# Nanobody substitutions against a DUF7700 protein

The target is a DUF7700 domain-containing protein from a Gammaproteobacteria bacterium.

Target sequence: MPADTTTLDMIEAGDLLFAVEYRHVGSEEGPSVHVFGEIDGTQEEILRFDCFNKAPHYHYGFSYIDQPAIPIDTTAVGDPLEWVCGRIQKRLPEMLTKAGAPMLSASCDPERLEEVAVTLEKRAHELTLDSS

Starting nanobody binder, numbered sequentially along the chain: QVQLQESGGGLVQAGGSLRLSCAASGNIYSISFAGWYRQAPGKEREFVAGISSSGTTFYADSVKGRFTISRDNAKNTVYLQMNSLKPEDTAVYYCAVIVFLDSNSGRKKAYWGQGTQVTVSS

Structure prediction before any mutation:
Amino acid sequence: MPADTTTLDMIEAGDLLFAVEYRHVGSEEGPSVHVFGEIDGTQEEILRFDCFNKAPHYHYGFSYIDQPAIPIDTTAVGDPLEWVCGRIQKRLPEMLTKAGAPMLSASCDPERLEEVAVTLEKRAHELTLDSS
Amino acid sequence: QVQLQESGGGLVQAGGSLRLSCAASGNIYSISFAGWYRQAPGKEREFVAGISSSGTTFYADSVKGRFTISRDNAKNTVYLQMNSLKPEDTAVYYCAVIVFLDSNSGRKKAYWGQGTQVTVSS
């Protein structure tokens, strides 16, 4: 979890907010993509995708105690960042439902999510360039 | 080790065209992302255009419709076609790439070129 969400540049799609940051966690590093949504008047992290260099994975943040890290199998999907952006663009309602937040699916306009996914990917590449 | 060789810069009249090239050489499995950035004197470096491994292109608003980025994967080379050039496009243009060092898609490294001057006279 980043220390202060107000320092991230947020991208809006209806009631959803998206952000990307570059993280260093132990021996791992890489872009982390965040999906936030408003639940009962409070912004909650619904999903986090950690596109780390050694063990990329994602979390359902909303119920994190009961939702362990799920590996992103790079042998099957290739570049974890591109896979994540594809999931946001094309599969976000499914993932929101699995995270326990199906009410946020009304914010999943396909055209807007395509714009969001492109913006997130560009920002992640730029952050990677700057971290080197 | 990876090395980037930029070419194609120079002096051009407003309204003219230039084509920048960036050839990457060395121990590269593949290019994940390639982009062009520019920096004018006294200003911060800014993004111009980029292209991902899947072919998705990205453009700064200031260059949309005038610049086209492309890549030739067989040559590990990225191109920036710059049309309808304006004096405000004057800058040093830097190529930047993120490469995969091997088939492990999590292991990436970034490289920057030395820059090539583009000067657009009014």

All structures and binding outcomes here come from computation, and none has been measured.

## CDR3 and its neighbours

Round 1. Does S105D with G106L improve predicted binding, or is it a liability?

Prediction: Neither; it is about neutral, so the starting design remains the running best. In the binder's CDR3, Leu106 reaches the target's Asn53, Pro56 and Thr74, where glycine offered little. Asp105, however, gives up serine's contacts with target Thr74 and Gly78. Gain and loss may cancel.

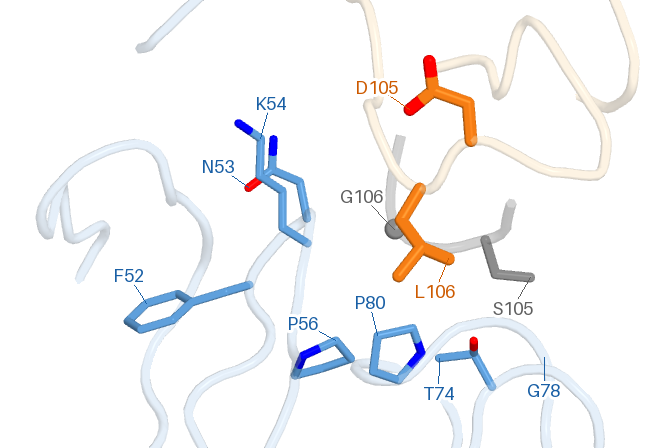
G106L and S105D near target Asn53, Pro56, Thr74 and Gly78, with old side chains in gray, new ones in orange and target residues in blue. Each close-up shows one of several predicted models, with close polar atoms joined by dashes; the text follows the consensus of the predictions, so the two can differ.

Round 2. Is binding predicted to be enhanced by S54A with I98R?

Prediction: No, it is greatly diminished, and both are discarded. The variant cannot be placed reliably on the target. Binder Ser54, in CDR2, only grazed target Glu82, but Ile98, in CDR3, lay against the target's helical His125, Thr128 and Leu129. A long, charged arginine plausibly fits that partly nonpolar patch poorly.

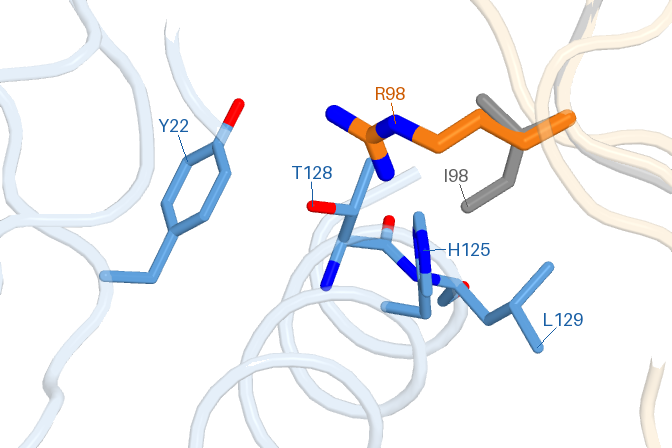
I98R, overlaid on the earlier design's pose, beside target His125, Thr128 and Leu129.

Round 3. Would a variant with F100K, S105T, R107N and K108E be expected to bind less well than the running best?

Prediction: Yes, far less well, and it is set aside. Binder Lys108 formed a salt bridge with target Asp79; glutamate puts a like charge there, probably causing repulsion. Binder Lys100 also loses phenylalanine's contact with Asp79. Thr105 keeps only target Thr74, and Asn107 loses a marginal touch on target Asn53.

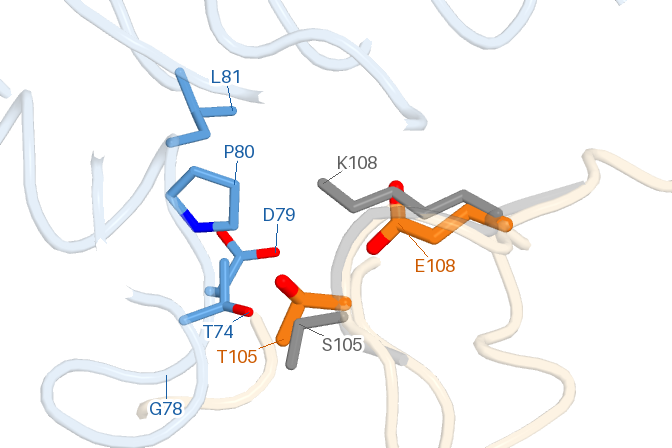
S105T and K108E near target Thr74, Gly78 and Asp79.

## CDR1 and the target's Leu129 patch

Round 4. Is predicted binding lower or higher after F33Y and R107D?

Prediction: Higher, and this becomes the running best. In CDR1, binder Tyr33 preserves phenylalanine's ring contacts with target His125 and Leu129. Binder Asp107 forms a backbone-to-backbone hydrogen bond with target Asn53, which arginine only brushed, and framework Tyr37 gains a hydrogen bond to target Glu126. Neither new bond uses a substituted side chain, so the benefit may come from a subtle repositioning.

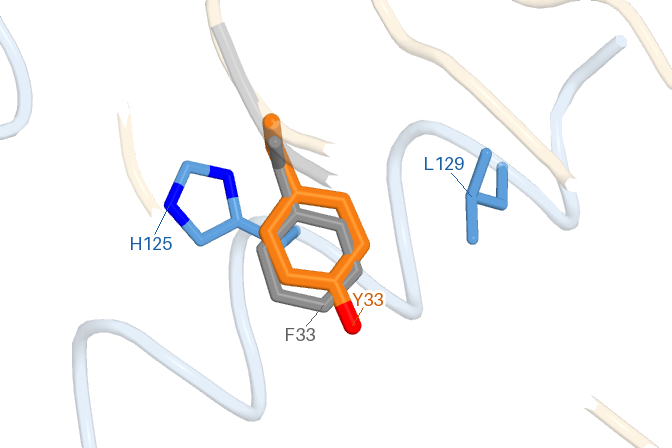
F33Y beside target His125 and Leu129.

Round 5. Do S32V, S54N, D107N and A110W together weaken or strengthen the modelled grip?

Prediction: They weaken it severely and are dropped. No dependable bound arrangement emerges. Binder Ala110 sat against target Leu129, where tryptophan may be too bulky, and valine lacks the hydroxyl with which binder Ser32 could hydrogen-bond to target Asp79. The effects of the new asparagines cannot be separated out.

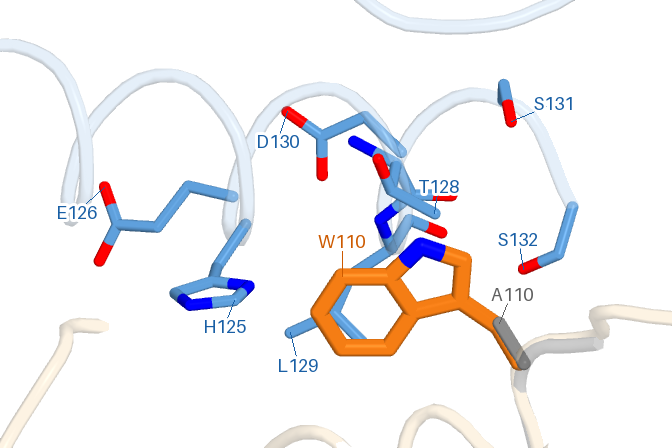
A110W, overlaid on the earlier design's pose, near target Thr128, Leu129 and Ser132.

Round 6. Is I28F with A110G bad news for predicted binding?

Prediction: No, good news: binding rises, and both carry forward. Binder Gly110 trades alanine's contact with target Leu129 for a backbone hydrogen bond to target Ser132, perhaps because glycine allows a closer approach. The gain comes although binder Tyr37 loses its bond to target Glu126. CDR1 position 28 makes no lasting contact with either side chain, so any contribution from it is unexplained.

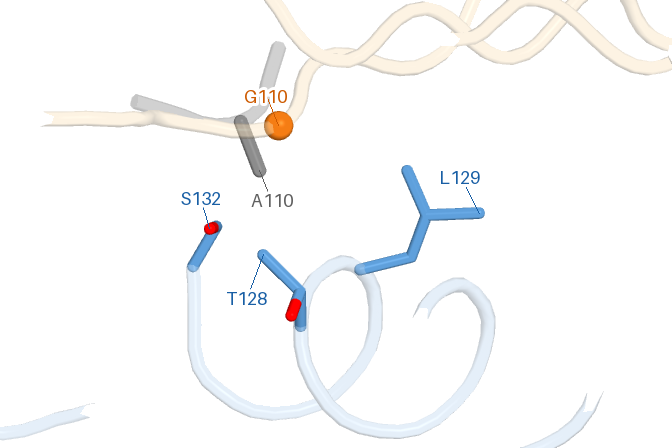
A110G near target Thr128, Leu129 and Ser132.

## The CDR3 tip and the target's loops

Round 7. Do I98L, F100L, S105Y and D107S improve predicted binding, or are they a liability?

Prediction: Neither, and the running best stands. Binder Leu98 covers the same target patch as isoleucine, as befits a similar nonpolar side chain. Leu100 loses target Asp79, while Tyr105 picks it up alongside Gly78, and Ser107 gives up a faint contact with target Asn53. Binder Tyr37 regains its bond to target Glu126, but Ser53 loses its backbone bond to target Glu82. The exchanges appear to balance.

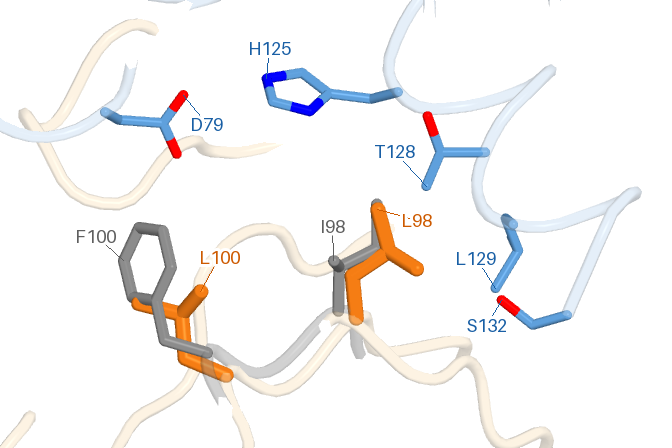
I98L and F100L near target Asp79, His125, Thr128 and Leu129.

Round 8. Is binding predicted to be enhanced by S54G, D102G, S105Y and G106A?

Prediction: Yes, enhanced, and this is the new running best. Binder Ala106 sets a methyl group against target Asn53 and Pro56, extending glycine's slight contact, and neighbouring Asp107 settles against Asn53. Binder Tyr105 retains target Gly78, Gly54 keeps only the backbone bond to target Glu82, and position 102 stays clear of the target. Binder Tyr37 bonds to target Glu126 again. A snugger CDR3 tip is a plausible cause, though no substitution is isolated.

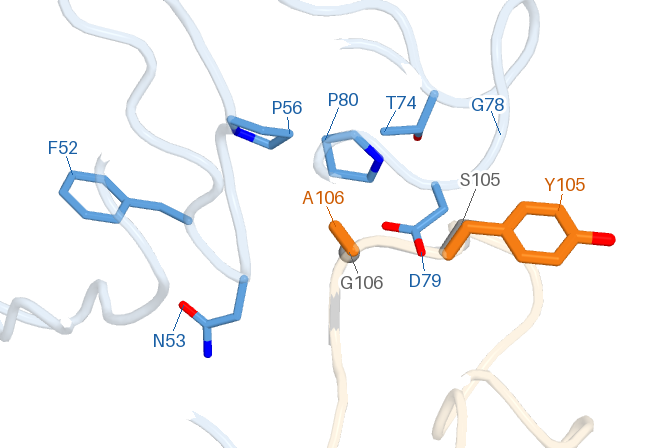
S105Y and G106A near target Asn53, Pro56 and Gly78.

Round 9. Would a variant with A106G, D107L, K109R and G110A be expected to bind less well than the running best?

Prediction: Yes, much less well, so it is discarded. Binder Gly106 and Leu107 only skim target Asn53, and the Pro56 contact disappears. Binder Ala110 returns to target Leu129 at the cost of the Ser132 bond, while Arg109 makes no lasting contact. Binder Lys108 also loses its salt bridge to target Asp79. Added contacts from binder Tyr105 apparently cannot offset this loosening.

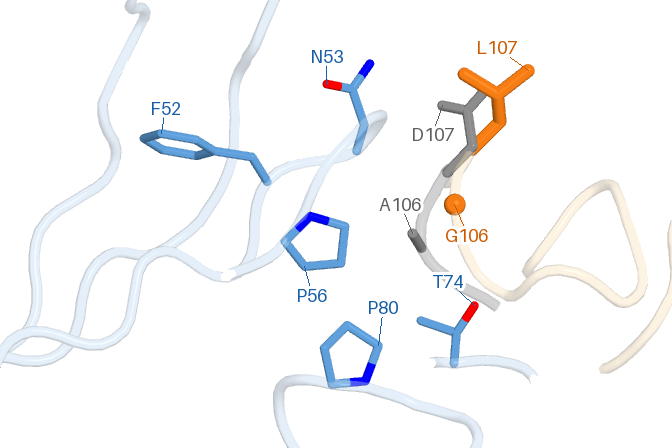
A106G and D107L near target Asn53 and Pro56.

## CDR2 and the target's helices

Round 10. Is predicted binding lower or higher after F58S and D107I?

Prediction: Much lower, and neither is kept. In CDR2, binder Phe58 spreads its ring across target Val118, Glu121, Lys122 and His125. Serine holds none of them, which probably explains much of the drop. Binder Ile107 also has less contact with target Asn53, and Tyr37 loses its bond to target Glu126.

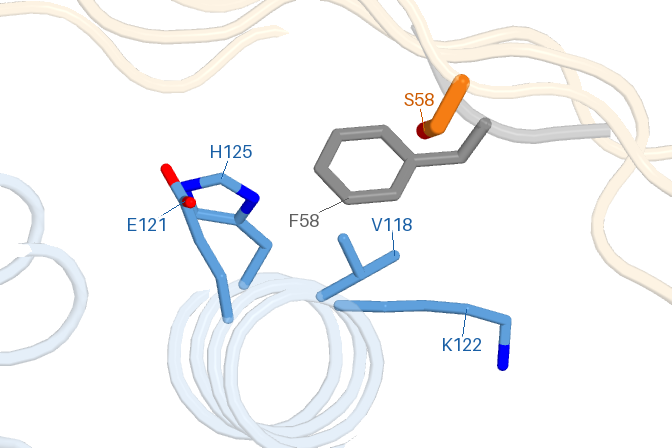
F58S facing target Val118, Glu121, Lys122 and His125.

Round 11. Do S32K and S52H weaken or strengthen the modelled grip?

Prediction: They weaken it sharply and are dropped. Both serines made only glancing contact, whereas binder Lys32 forms a salt bridge with target Asp79 and His52 hydrogen-bonds to target Glu82. Further polar contacts appear elsewhere, but binder Ser53 loses its bonds to Glu82, and Tyr37 its bond to target Glu126. The larger side chains may displace a better arrangement, though the contacts do not explain so large a fall.

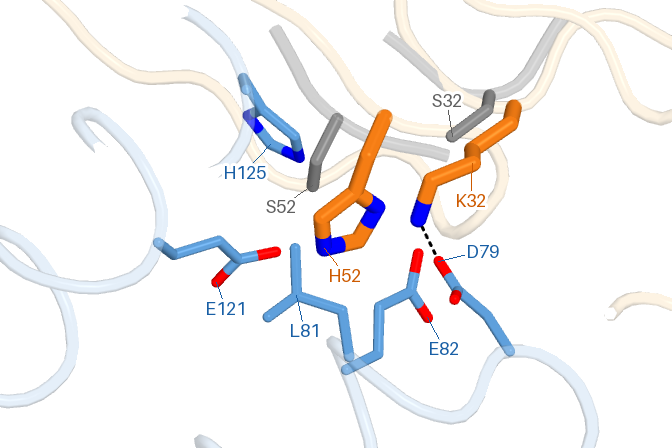
S52H and S32K near target Asp79 and Glu82.

Round 12. Are F58H, I98V, F100L and Y105T bad news for predicted binding?

Prediction: Yes, binding suffers, and the running best stays. Binder His58 retains only target Val118, the shorter Val98 no longer reaches target His125, and Leu100 loses target Asp79. Binder Thr105 gains contact with Asp79 and a bond to the target's Gly78 backbone, but Ser53 and Gly54 lose their backbone bonds to target Glu82. Thinner coverage of the helices probably outweighs the gains along the loops.

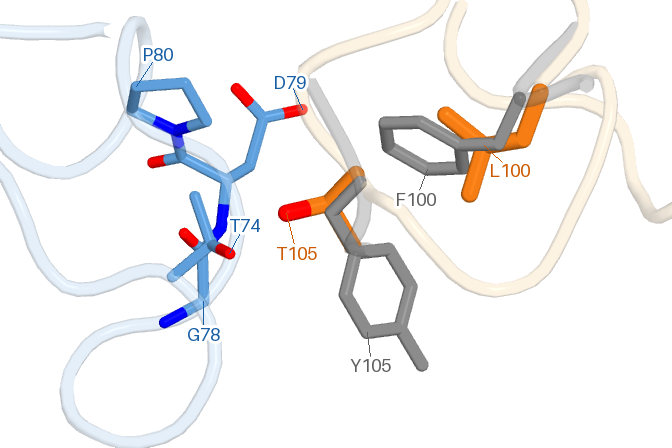
Y105T and F100L near target Gly78 and Asp79.

## The target's C-terminal end and acidic rim

Round 13. Do Y33T, I98Q, K109L and Y111L improve predicted binding, or are they a liability?

Prediction: They are a serious liability and are discarded. The model finds no trustworthy placement. Binder Tyr33 and Ile98 both lay against target His125, so a small threonine and a polar glutamine plausibly undermine the same patch. Binder Lys109 and Tyr111 had only marginal contacts.

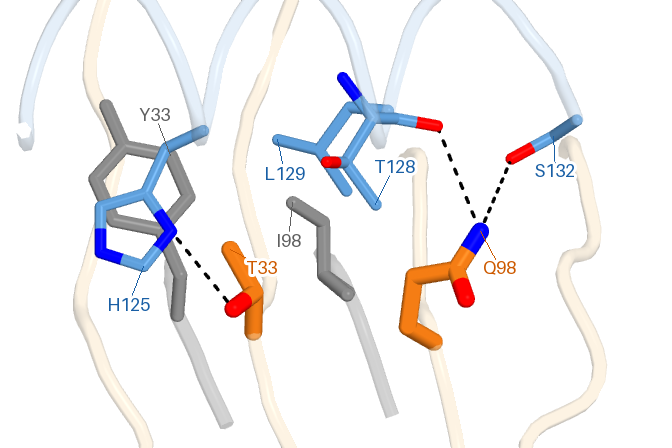
I98Q and Y33T near target His125, Thr128 and Leu129.

Round 14. Is binding predicted to be enhanced by S32T, G54S, F58G and G110P?

Prediction: No, it is greatly diminished, and none carries forward. Binder Gly58 forfeits all the ring's contacts. Binder Pro110 meets target Thr128 and Leu129 but loses the Ser132 bond; proline has no backbone NH and restricts the chain's shape. Binder Ser53 and Ser54 lose the backbone bonds to target Glu82. New bonds, including binder Thr32 to target Asp79, apparently fail to compensate.

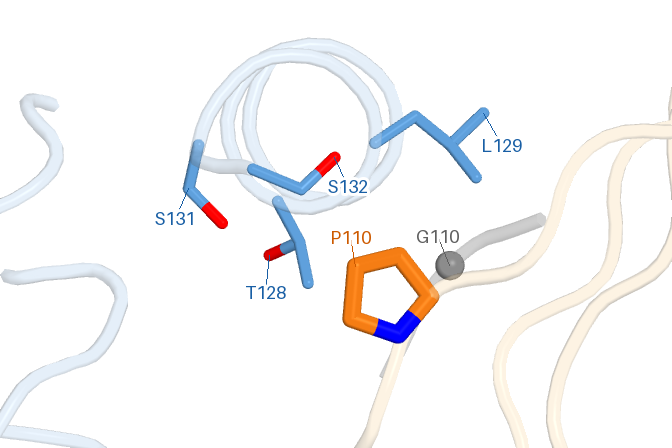
G110P near target Thr128, Leu129 and Ser132.

Round 15. Would a variant with I98Q and G110N be expected to bind less well than the running best?

Prediction: Yes, far less well, and it is set aside. Binder Asn110 hydrogen-bonds to target Thr128 and Ser132, but Gln98 only grazes the patch isoleucine covered, and framework Trp112 comes off target Leu129. Extra polar bonds seem a poor exchange for close nonpolar packing here.

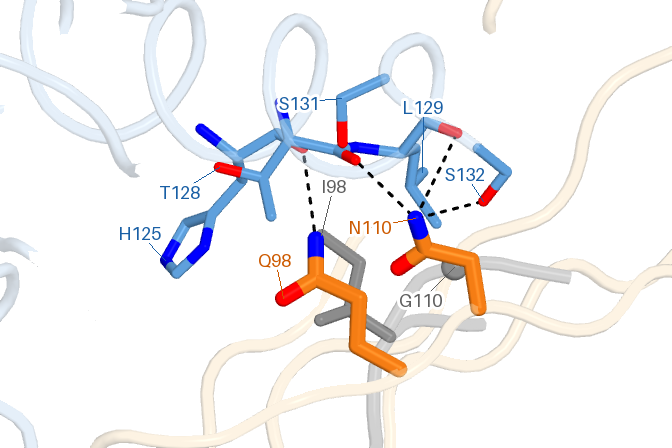
G110N and I98Q near target His125, Thr128, Leu129 and Ser132.

Round 16. Is predicted binding lower or higher after S52Y, S53A, F100D and Y105I?

Prediction: Much lower, so these are dropped. Binder Tyr52 reaches target Glu82, Glu121 and His125 more fully than serine, and Ile105 adds target Thr74 and Asp79. However, binder Ala53 and Gly54 lose their bonds to Glu82, and Asp100 loses contact with Asp79, which may repel it. More contact at positions 52 and 105 does not appear to replace those interactions.

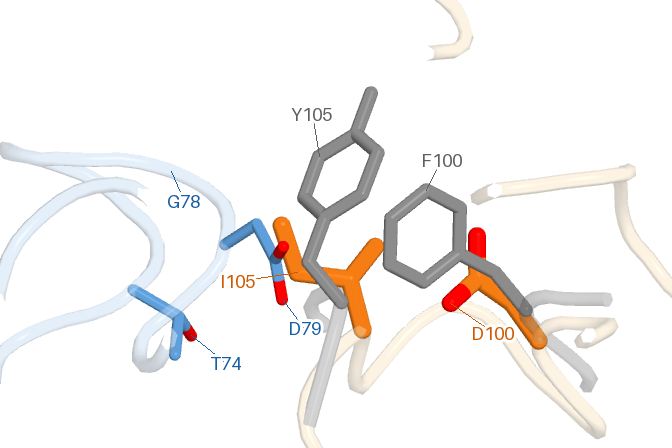
Y105I and F100D near target Thr74, Gly78 and Asp79.

## What the target wants from a binder

The best design overall comes from round 8 and is predicted to bind far better than the start, with a confidently modelled interface. It carries I28F, F33Y, S54G, D102G, S105Y, G106A, R107D and A110G.

Final sequence: QVQLQESGGGLVQAGGSLRLSCAASGNFYSISYAGWYRQAPGKEREFVAGISSGGTTFYADSVKGRFTISRDNAKNTVYLQMNSLKPEDTAVYYCAVIVFLGSNYADKKGYWGQGTQVTVSS

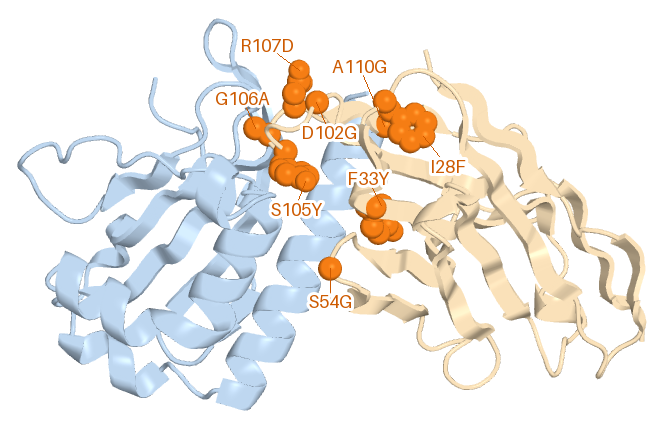
The final complex, with the target pale blue, the binder pale orange and side chains that differ from the start as orange spheres.

Because substitutions always came in groups, preferences at single positions are inferences. The predictions favor aromatic and nonpolar coverage of the target helix from Val118 to Leu129. Binder Phe58, Tyr33 and isoleucine or leucine at 98 supply it, supported by Ala96 and framework Tyr37, Phe47 and Trp112.

Around that core, they favor binder Lys108 and Phe100 at target Asp79, with Ser53 and Gly54 hydrogen-bonding to target Glu82. Small residues suit the close approaches: binder Ala106 against target Asn53 and Pro56, and Gly110 beside target Ser132. Binder Asp107 accompanies improved fits at target Asn53, while position 105 appears more tolerant.

The predictions argue against shrinking binder position 58, putting polar or charged side chains at 98, adding bulk at 52 or 110, and placing acidic residues next to target Asp79. They also disfavor gaining a hydrogen bond or salt bridge at the expense of the helix packing or the existing bonds to target Glu82.